A binder must offer the exposed aromatic and aliphatic side chains of this site something better than water, while accommodating the lysines and backbone polar groups beside them. The target is a bacterial putative zinc ribbon domain-containing protein, and the binder is a helical miniprotein of 92 residues.

Target sequence: MGKFDNFCQSCGMPMEKDPGNGGTNTDGSKSQKYCSYCYQEGTFKDSFTRPSEMVAFVKTKLKEMNYGPLKRWFYTSHISQLERWKK

Starting binder: SPEEEAEANQFINDLREIILFFKAFVKTRNLDILEYARDTIERVIDIVKRYKKKMSKKGQRRIEKILSRLLDTYDEILDKIDEVIAELLAAQ

Structure prediction before any mutation:
Amino acid sequence: MGKFDNFCQSCGMPMEKDPGNGGTNTDGSKSQKYCSYCYQEGTFKDSFTRPSEMVAFVKTKLKEMNYGPLKRWFYTSHISQLERWKK
Amino acid sequence: SPEEEAEANQFINDLREIILFFKAFVKTRNLDILEYARDTIERVIDIVKRYKKKMSKKGQRRIEKILSRLLDTYDEILDKIDEVIAELLAAQ
Repeated sequence: MGKFDNFCQSCGMPMEKDPGNGGTNTDGSKSQKYCSYCYQEGTFKDSFTRPSEMVAFVKTKLKEMNYGPLKRWFYTSHISQLERWKK
Repeated sequence: SPEEEAEANQFINDLREIILFFKAFVKTRNLDILEYARDTIERVIDIVKRYKKKMSKKGQRRIEKILSRLLDTYDEILDKIDEVIAELLAAQ
């Protein structure tokens, strides 16, 4: 990868499944790193400061989509290694 | 109960789906991805072993048998992960 470069580097969703085809950078171009749910005009839409907050948020969304606890864990287990949460 | 059986079937289906992700991770032949996969699959194996023990205590023999076959598959993938890691390290 760039570890997991096929995924949103904030929330871990697959970029190919983002209906917005990436969030927007400051100049209005599409981000290749962050999905449209997370990123707009060069900034993150949420106020999270720790990956655990994103993990909890994503698990809640996956539960709303009827994903079981094993899948919810599996699809969020990589979030702490994404570029947004490094350092 | 029908509710418990539905939960077990979902768990089993999730395990089959997760196998596909690990197989894809192996195909990347990327050391960083494979090291993540190795750590993660070991956790999945532990989770499945605990669930299998729970099913054994409940007398759920059909589910236990399915979980044993899935564990065999996960062990094979873990062995393959280790093999590819060794190949990549030897090629450095």

All structures and binding changes here are computed by a model, not measured. Substitutions are always in the binder, and each mutant is built on and compared with the current lead, the best design so far.

## Mutant 1

On binder helix 1, Asp14 forms a salt bridge with target Lys71, and Leu15 rests against target Leu70. Is D14E with L15A harmful or helpful to the complex?

Helpful, the model predicts, and both are carried forward. Glu14 trades the salt bridge for hydrogen bonds to the target backbone at Gly68 and Lys71, while Ala15 only grazes target Leu70. Glutamate's longer reach may help, but so may alanine's smaller size.

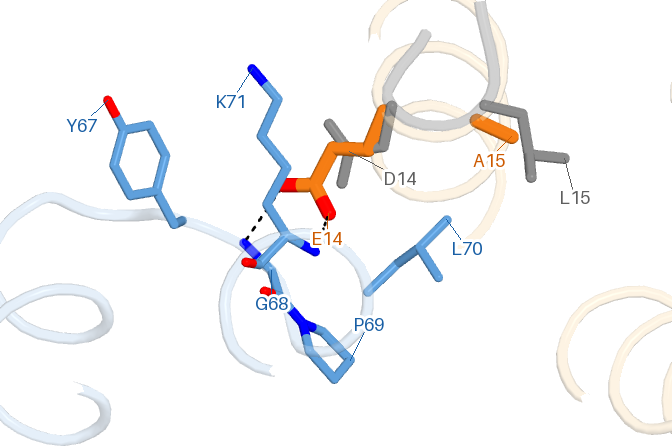
D14E and L15A near target Gly68, Leu70 and Lys71, with old side chains gray, new ones orange and target residues blue. These views use one predicted model apiece and draw its polar contacts as dashes; the text counts only contacts that most of the models share.

## Mutant 2

Binder Gln10 hydrogen-bonds to the backbone of target Asn66, and binder Ile47 touches target Leu70 and Trp73. Do Q10W and I47M strengthen the binder's hold?

No, predicted binding weakens. Trp10 lies against target Tyr67 and Gly68 without the hydrogen bond, while Met47 keeps isoleucine's partners. The added ring may not repay the lost polar contact.

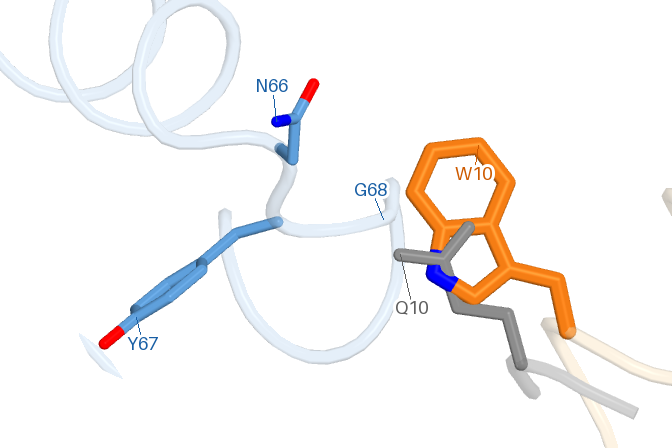
Q10W beside target Asn66, Tyr67 and Gly68.

## Mutant 3

The binder's Phe11 meets target Leu70, and its Val44 meets target Trp73. Its Tyr36 touches target Lys3, Phe4 and His78 and hydrogen-bonds to target Ser77. Is binding lower or higher after F11V, Y36D and V44Y?

Far lower, by prediction, and no reliable pose emerges. Removing two interface rings and crowding in another plausibly spoils the fit.

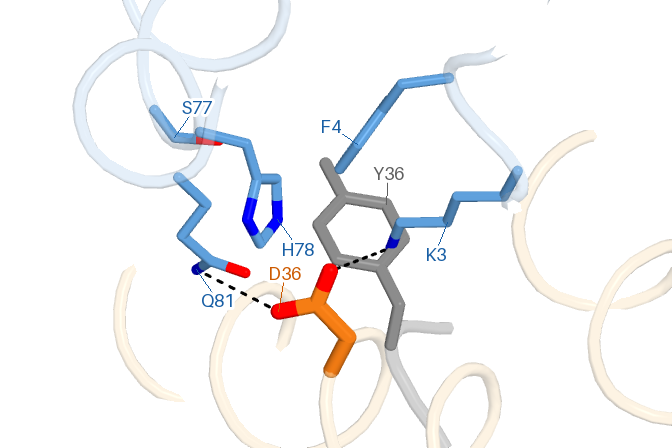
Y36D among target Lys3, Phe4, Ser77 and His78.

## Mutant 4

The binder's Phe21 contacts target Phe74 and Tyr75, its Asp32 target Lys3, and its Thr40 target Phe74. Were it to carry F21K, D32E and T40L, how would it fare?

Likely better, and this becomes the current lead. Leu40 spans target Trp73 and Phe74, Lys21 retains target Phe74, and Glu32 adds target Gly2, although binder Tyr36 loses its hydrogen bond. Leucine probably suits the aromatic patch better than polar threonine, but its effect is not isolated.

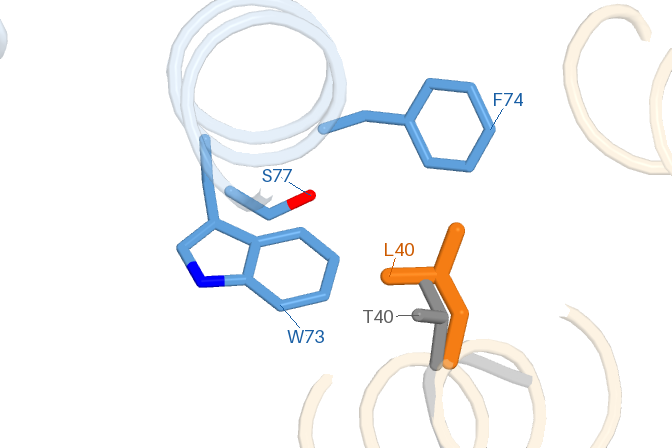
T40L beside target Trp73 and Phe74.

## Mutant 5

Binder Arg43 lies against target Trp73, while binder Glu4 and Lys80 have no lasting target contact. What would you expect E4H, R43K and K80R to do to binding, if anything?

Probably nothing, the model says, so the current lead stays. Lys43 still meets target Trp73, suggesting that either long, positively charged side chain can cover the ring.

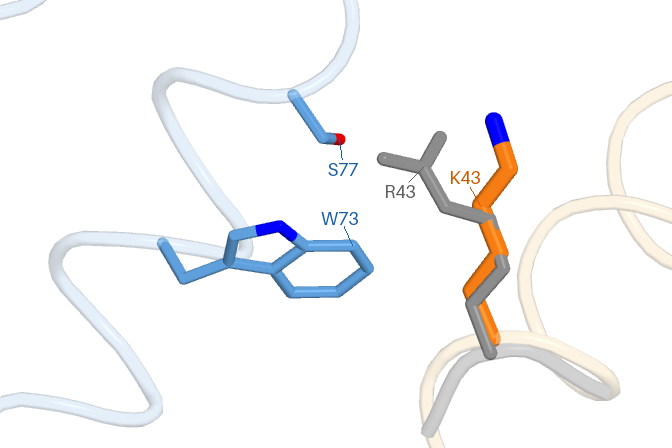
R43K near target Trp73 and Ser77.

## Mutant 6

The binder's Phe22 touches target Phe74, its Ile33 grazes target Lys3, and its Tyr36 covers target Lys3 and Phe4. Are F22Y, I33V and Y36P together harmful or helpful?

Very harmful, in the prediction, with no dependable pose. Proline both removes a ring and lacks the backbone NH that helix 2 would use, making it a plausible but unproven culprit.

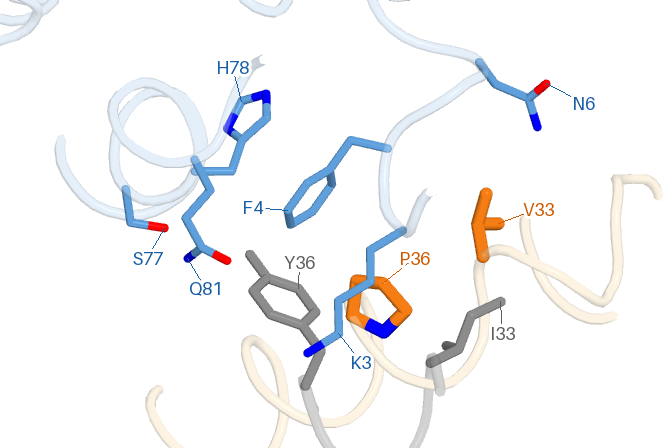
Y36P and I33V near target Lys3, Phe4 and His78.

## Mutant 7

Binder Glu14 hydrogen-bonds to the target backbone, and binder Glu17 pairs with target Lys71. The binder's Glu32 touches target Gly2 and Lys3, and its Arg43 target Trp73. Do E14D, E17I, E32V and R43G strengthen the hold?

No, modelled binding gets weaker. Asp14 gives up the backbone bonds and takes over the salt bridge that Ile17 cannot make. Val32 loses target Gly2, and Gly43 scarcely reaches target Trp73. These losses may add up, and glycine may also loosen the helix.

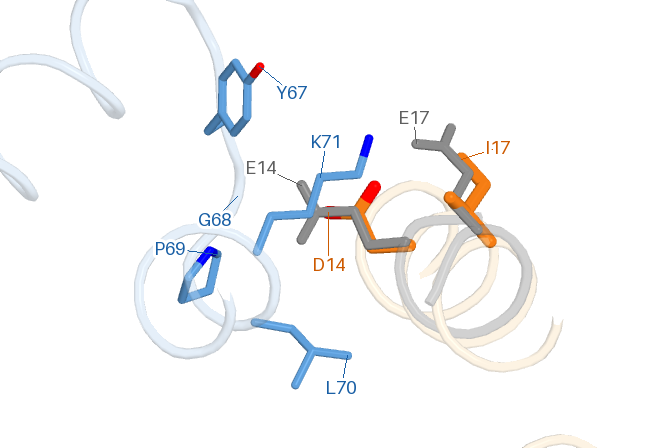
E14D and E17I near target Gly68, Leu70 and Lys71.

## Mutant 8

Binder Glu17 bridges to target Lys71, while binder Glu42, Lys65 and Tyr74 make no regular contact. Is binding lower or higher after E17D, E42R, K65R and Y74F?

Neither; it is predicted to be essentially the same, and none is kept. Asp17 preserves the salt bridge, so the shorter acid appears sufficient.

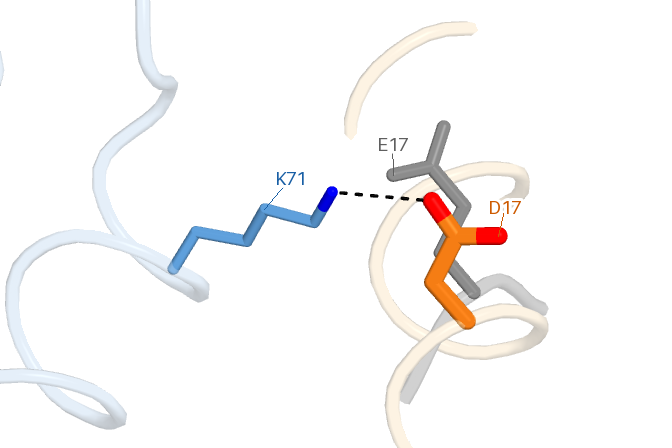
E17D beside target Lys71.

## Mutant 9

Neither Glu42 nor Arg50, on binder helix 2, consistently touches the target. How would a binder carrying E42R and R50S fare?

Likely on par with the current lead, which stays. Both new residues remain outside the interface, where charge changes presumably matter little.

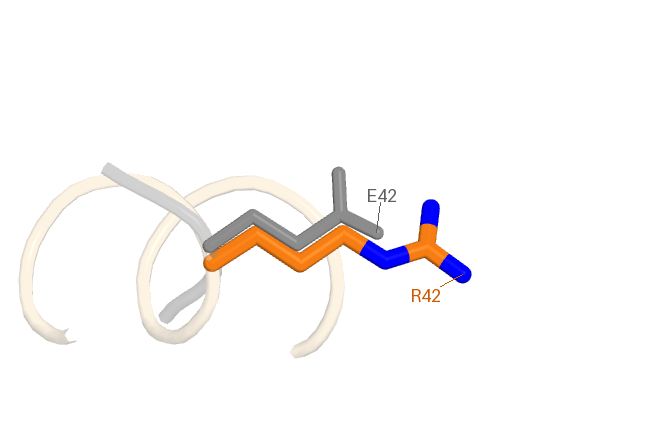
E42R, with no target residue close enough to draw.

## Mutant 10

Binder Glu17 still pairs with target Lys71, and binder Phe25, Val26 and Ile66 lack stable target contacts. What should E17D, F25M, V26I and I66T do to binding?

They are predicted to strengthen it, and all four join the current lead. Asp17 keeps the salt bridge, Met25 brushes target Phe74, and the other two stay clear of the target. The contacts do not explain the gain.

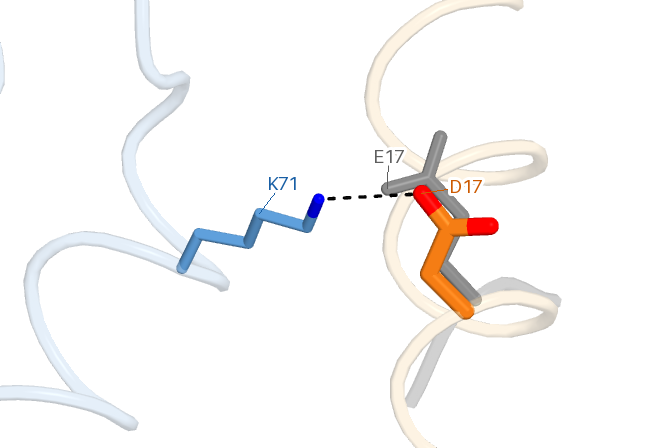
E17D next to target Lys71.

## Mutant 11

Glu5 and Leu89, near the binder's two ends, sit outside the interface. Is E5R with L89K harmful or helpful?

Neither; the prediction is roughly neutral, and the pair is not kept. Neither replacement engages the target, which probably explains the indifference.

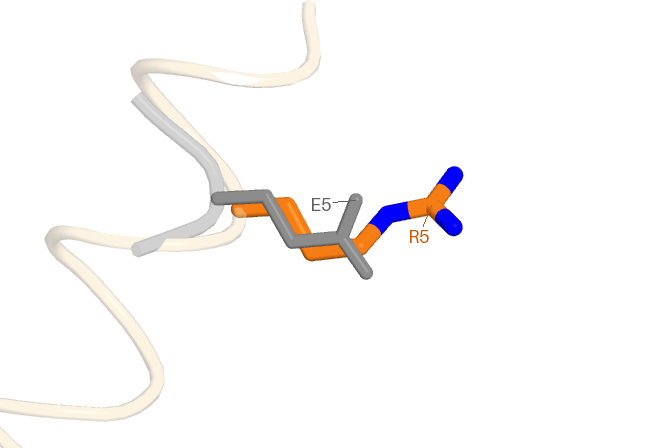
E5R, with no target residue within drawing range.

## Mutant 12

Binder Tyr36 rests on target Lys3 and Phe4, and binder Arg43 on target Trp73. Do Y36N and R43Y tighten the hold?

No, predicted binding is much weaker. The binder shifts: Asn36 loses touch with the target, while Tyr43 meets target Phe74 and Ser77, hydrogen-bonding to the former's backbone. Binder Gln10 and Glu14 lose their bonds to the target backbone. A ring at 43 apparently cannot replace the one at 36.

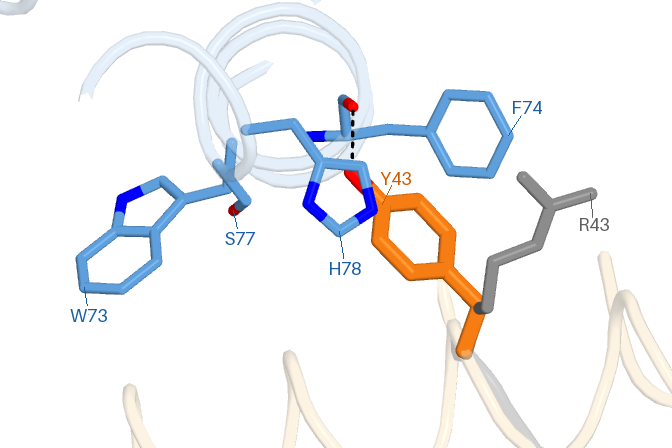
R43Y near target Trp73, Phe74 and Ser77, with the old binder laid onto the new pose.

## Mutant 13

Binder Phe11 and Phe22 press against target Leu70 and Phe74, respectively. Is binding lower or higher after F11R and F22D?

Much lower, according to the model, which cannot place the binder with confidence. Both put charge against nonpolar partners, probably at a steep cost in lost hydration.

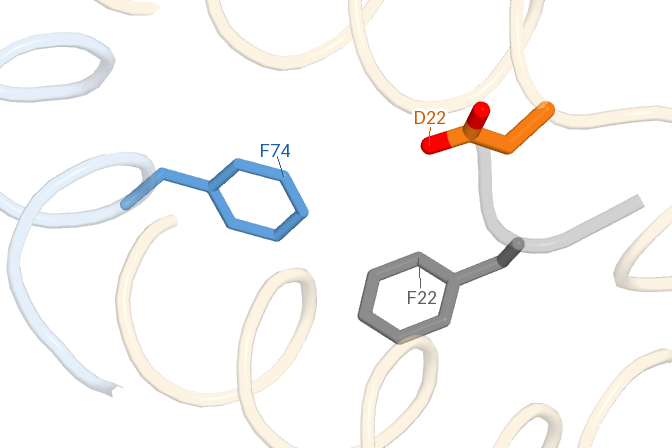
F22D beside target Phe74, with the mutant laid onto the earlier pose.

## Mutant 14

Binder Glu14 bonds to the backbone of target Gly68 and Lys71, and binder Leu40 covers target Trp73 and Phe74. How would the binder fare with E14D and L40T?

Likely worse than the current lead. Asp14 exchanges the backbone bonds for a salt bridge to target Lys71. Thr40 still touches both rings, but binder Val44 loses target Phe74. Thinner nonpolar packing may be to blame.

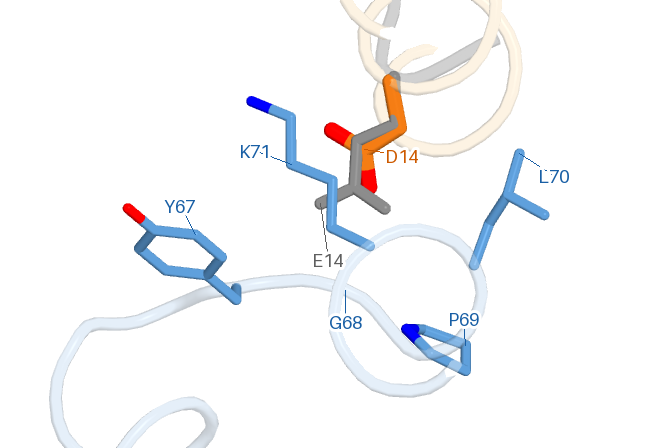
E14D near target Gly68, Leu70 and Lys71.

## Mutant 15

Binder Ile33 contacts target Lys3, and binder Ile47 target Trp73. What would you expect of I33D with I47Y?

Weaker binding is the prediction. Asp33 hardly touches target Lys3 and forms no salt bridge, while Tyr47 reaches target Leu70 and Trp73. An opposite charge nearby may be worth less than packing along the lysine's carbon chain, though tyrosine's bulk could also hurt.

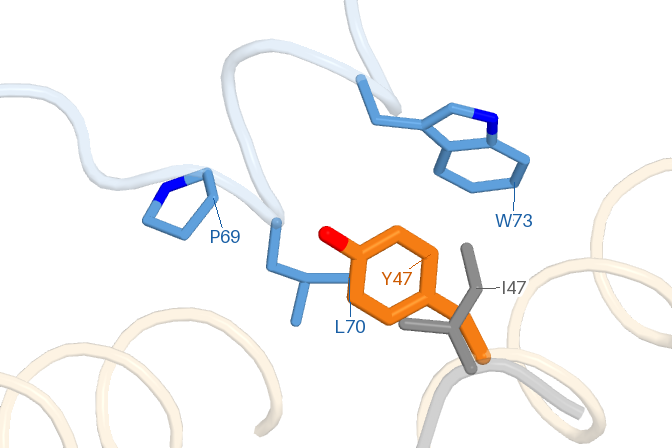
I47Y near target Pro69, Leu70 and Trp73.

## Mutant 16

Binder Gln10 bonds to the backbone of target Asn66, and binder Arg43 covers target Trp73. Binder Ala15 and loop residue Asn30 just graze target Leu70 and Met1, respectively. Are Q10S, A15Q, N30G and R43A harmful or helpful?

Severely harmful, as modelled, leaving no trustworthy pose. Shortening residues 10 and 43 may remove useful contacts, while glutamine may crowd position 15.

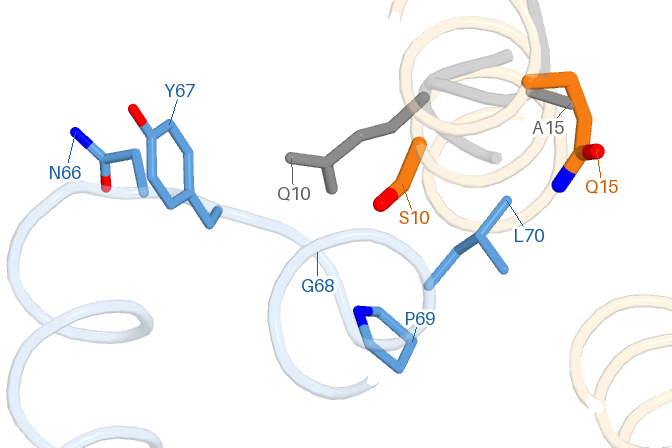
Q10S and A15Q near target Asn66 through Leu70, with the mutant laid onto the earlier pose.

## Mutant 17

Binder Asp17 pairs with target Lys71, and binder Phe22 meets target Phe74. Do D17N and F22A strengthen the hold?

No, computed binding falls sharply. Neither new residue keeps a target contact, and the binder moves, bringing its Glu7 to target Arg72. Losing a charge pair and a ring together probably frees helix 1 to slide.

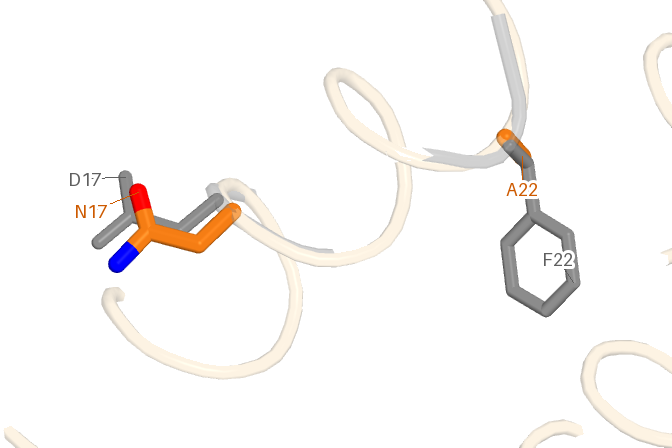
D17N and F22A, with the old binder laid onto the new pose and no target residue near enough to draw.

## Mutant 18

The binder's Gln10 bonds to target Asn66, its Tyr36 touches target Lys3 and Phe4, and its Ile47 target Trp73. Is binding lower or higher after Q10M, Y36L and I47K?

Lower, the model predicts. Met10 meets target Gly68 without a hydrogen bond, Leu36 keeps only target Phe4, and Lys47 brings charge against target Leu70 and Trp73. Any of these could contribute.

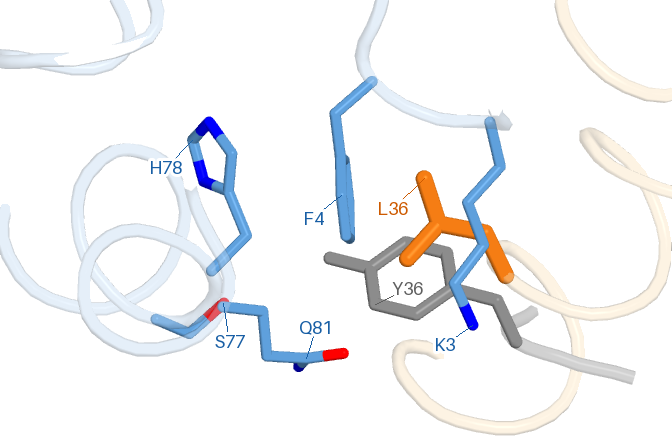
Y36L among target Lys3, Phe4, Ser77 and His78.

## Mutant 19

Binder Glu14 holds the backbone of target Gly68 and Lys71, while binder Lys27 and Lys53 lack persistent contacts. What should E14D, K27A and K53A do to binding?

Probably nothing, by prediction, and the current lead stays. Asp14 again swaps backbone bonds for the salt bridge, and neither alanine engages the target. Unless the alanines mask a loss, either acid serves here, which suggests that L40T drives the decline in mutant 14.

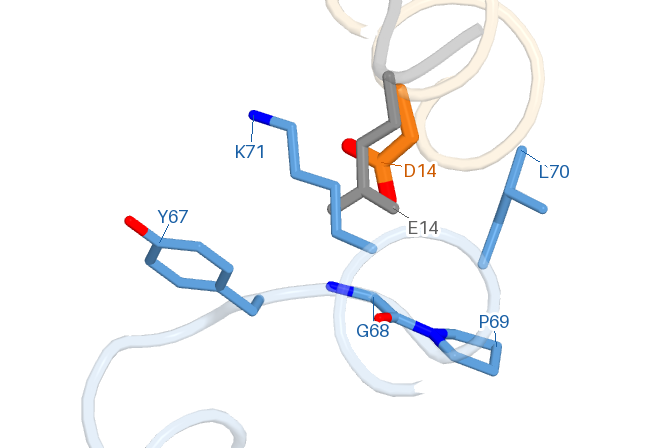
E14D beside target Gly68, Leu70 and Lys71.

## What the target wants

The best design is mutant 10, carrying D14E, L15A, E17D, F21K, F25M, V26I, D32E, T40L and I66T. Its interface is confidently modelled, and it is predicted to bind far better than the start.

Final binder: SPEEEAEANQFINEARDIILKFKAMIKTRNLEILEYARDLIERVIDIVKRYKKKMSKKGQRRIEKTLSRLLDTYDEILDKIDEVIAELLAAQ

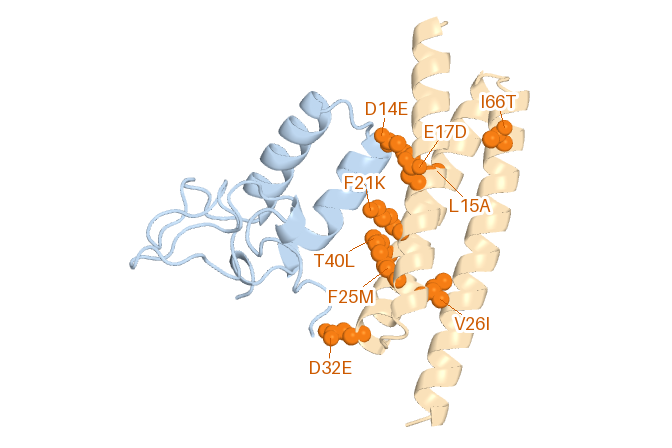
The final complex, with the target pale blue, the binder pale orange and side chains that differ from the start as orange spheres.

The predictions favor nonpolar cover for target Leu70, Trp73 and Phe74. Binder helix 1 supplies Phe11, Ile18 and Phe22, and helix 2 supplies Leu40, Val44, Ile47 and a long arginine or lysine at 43. Nearby, binder Ile33 lies on target Lys3, and binder Tyr36 on target Lys3 and Phe4.

At the polar edge, they favor binder Gln10 for the backbone of target Asn66, and acids of either length at binder positions 14 and 17 near target Lys71. Charge changes away from the interface are generally tolerated.

They disfavor new charges at binder positions 11, 22, 33 and 47, and proline or glycine on the contact face of helix 2. Every mutant that replaces binder Phe11, Phe22 or Tyr36 fares worse in the model, so although each carries other substitutions too, those rings look safest left in place.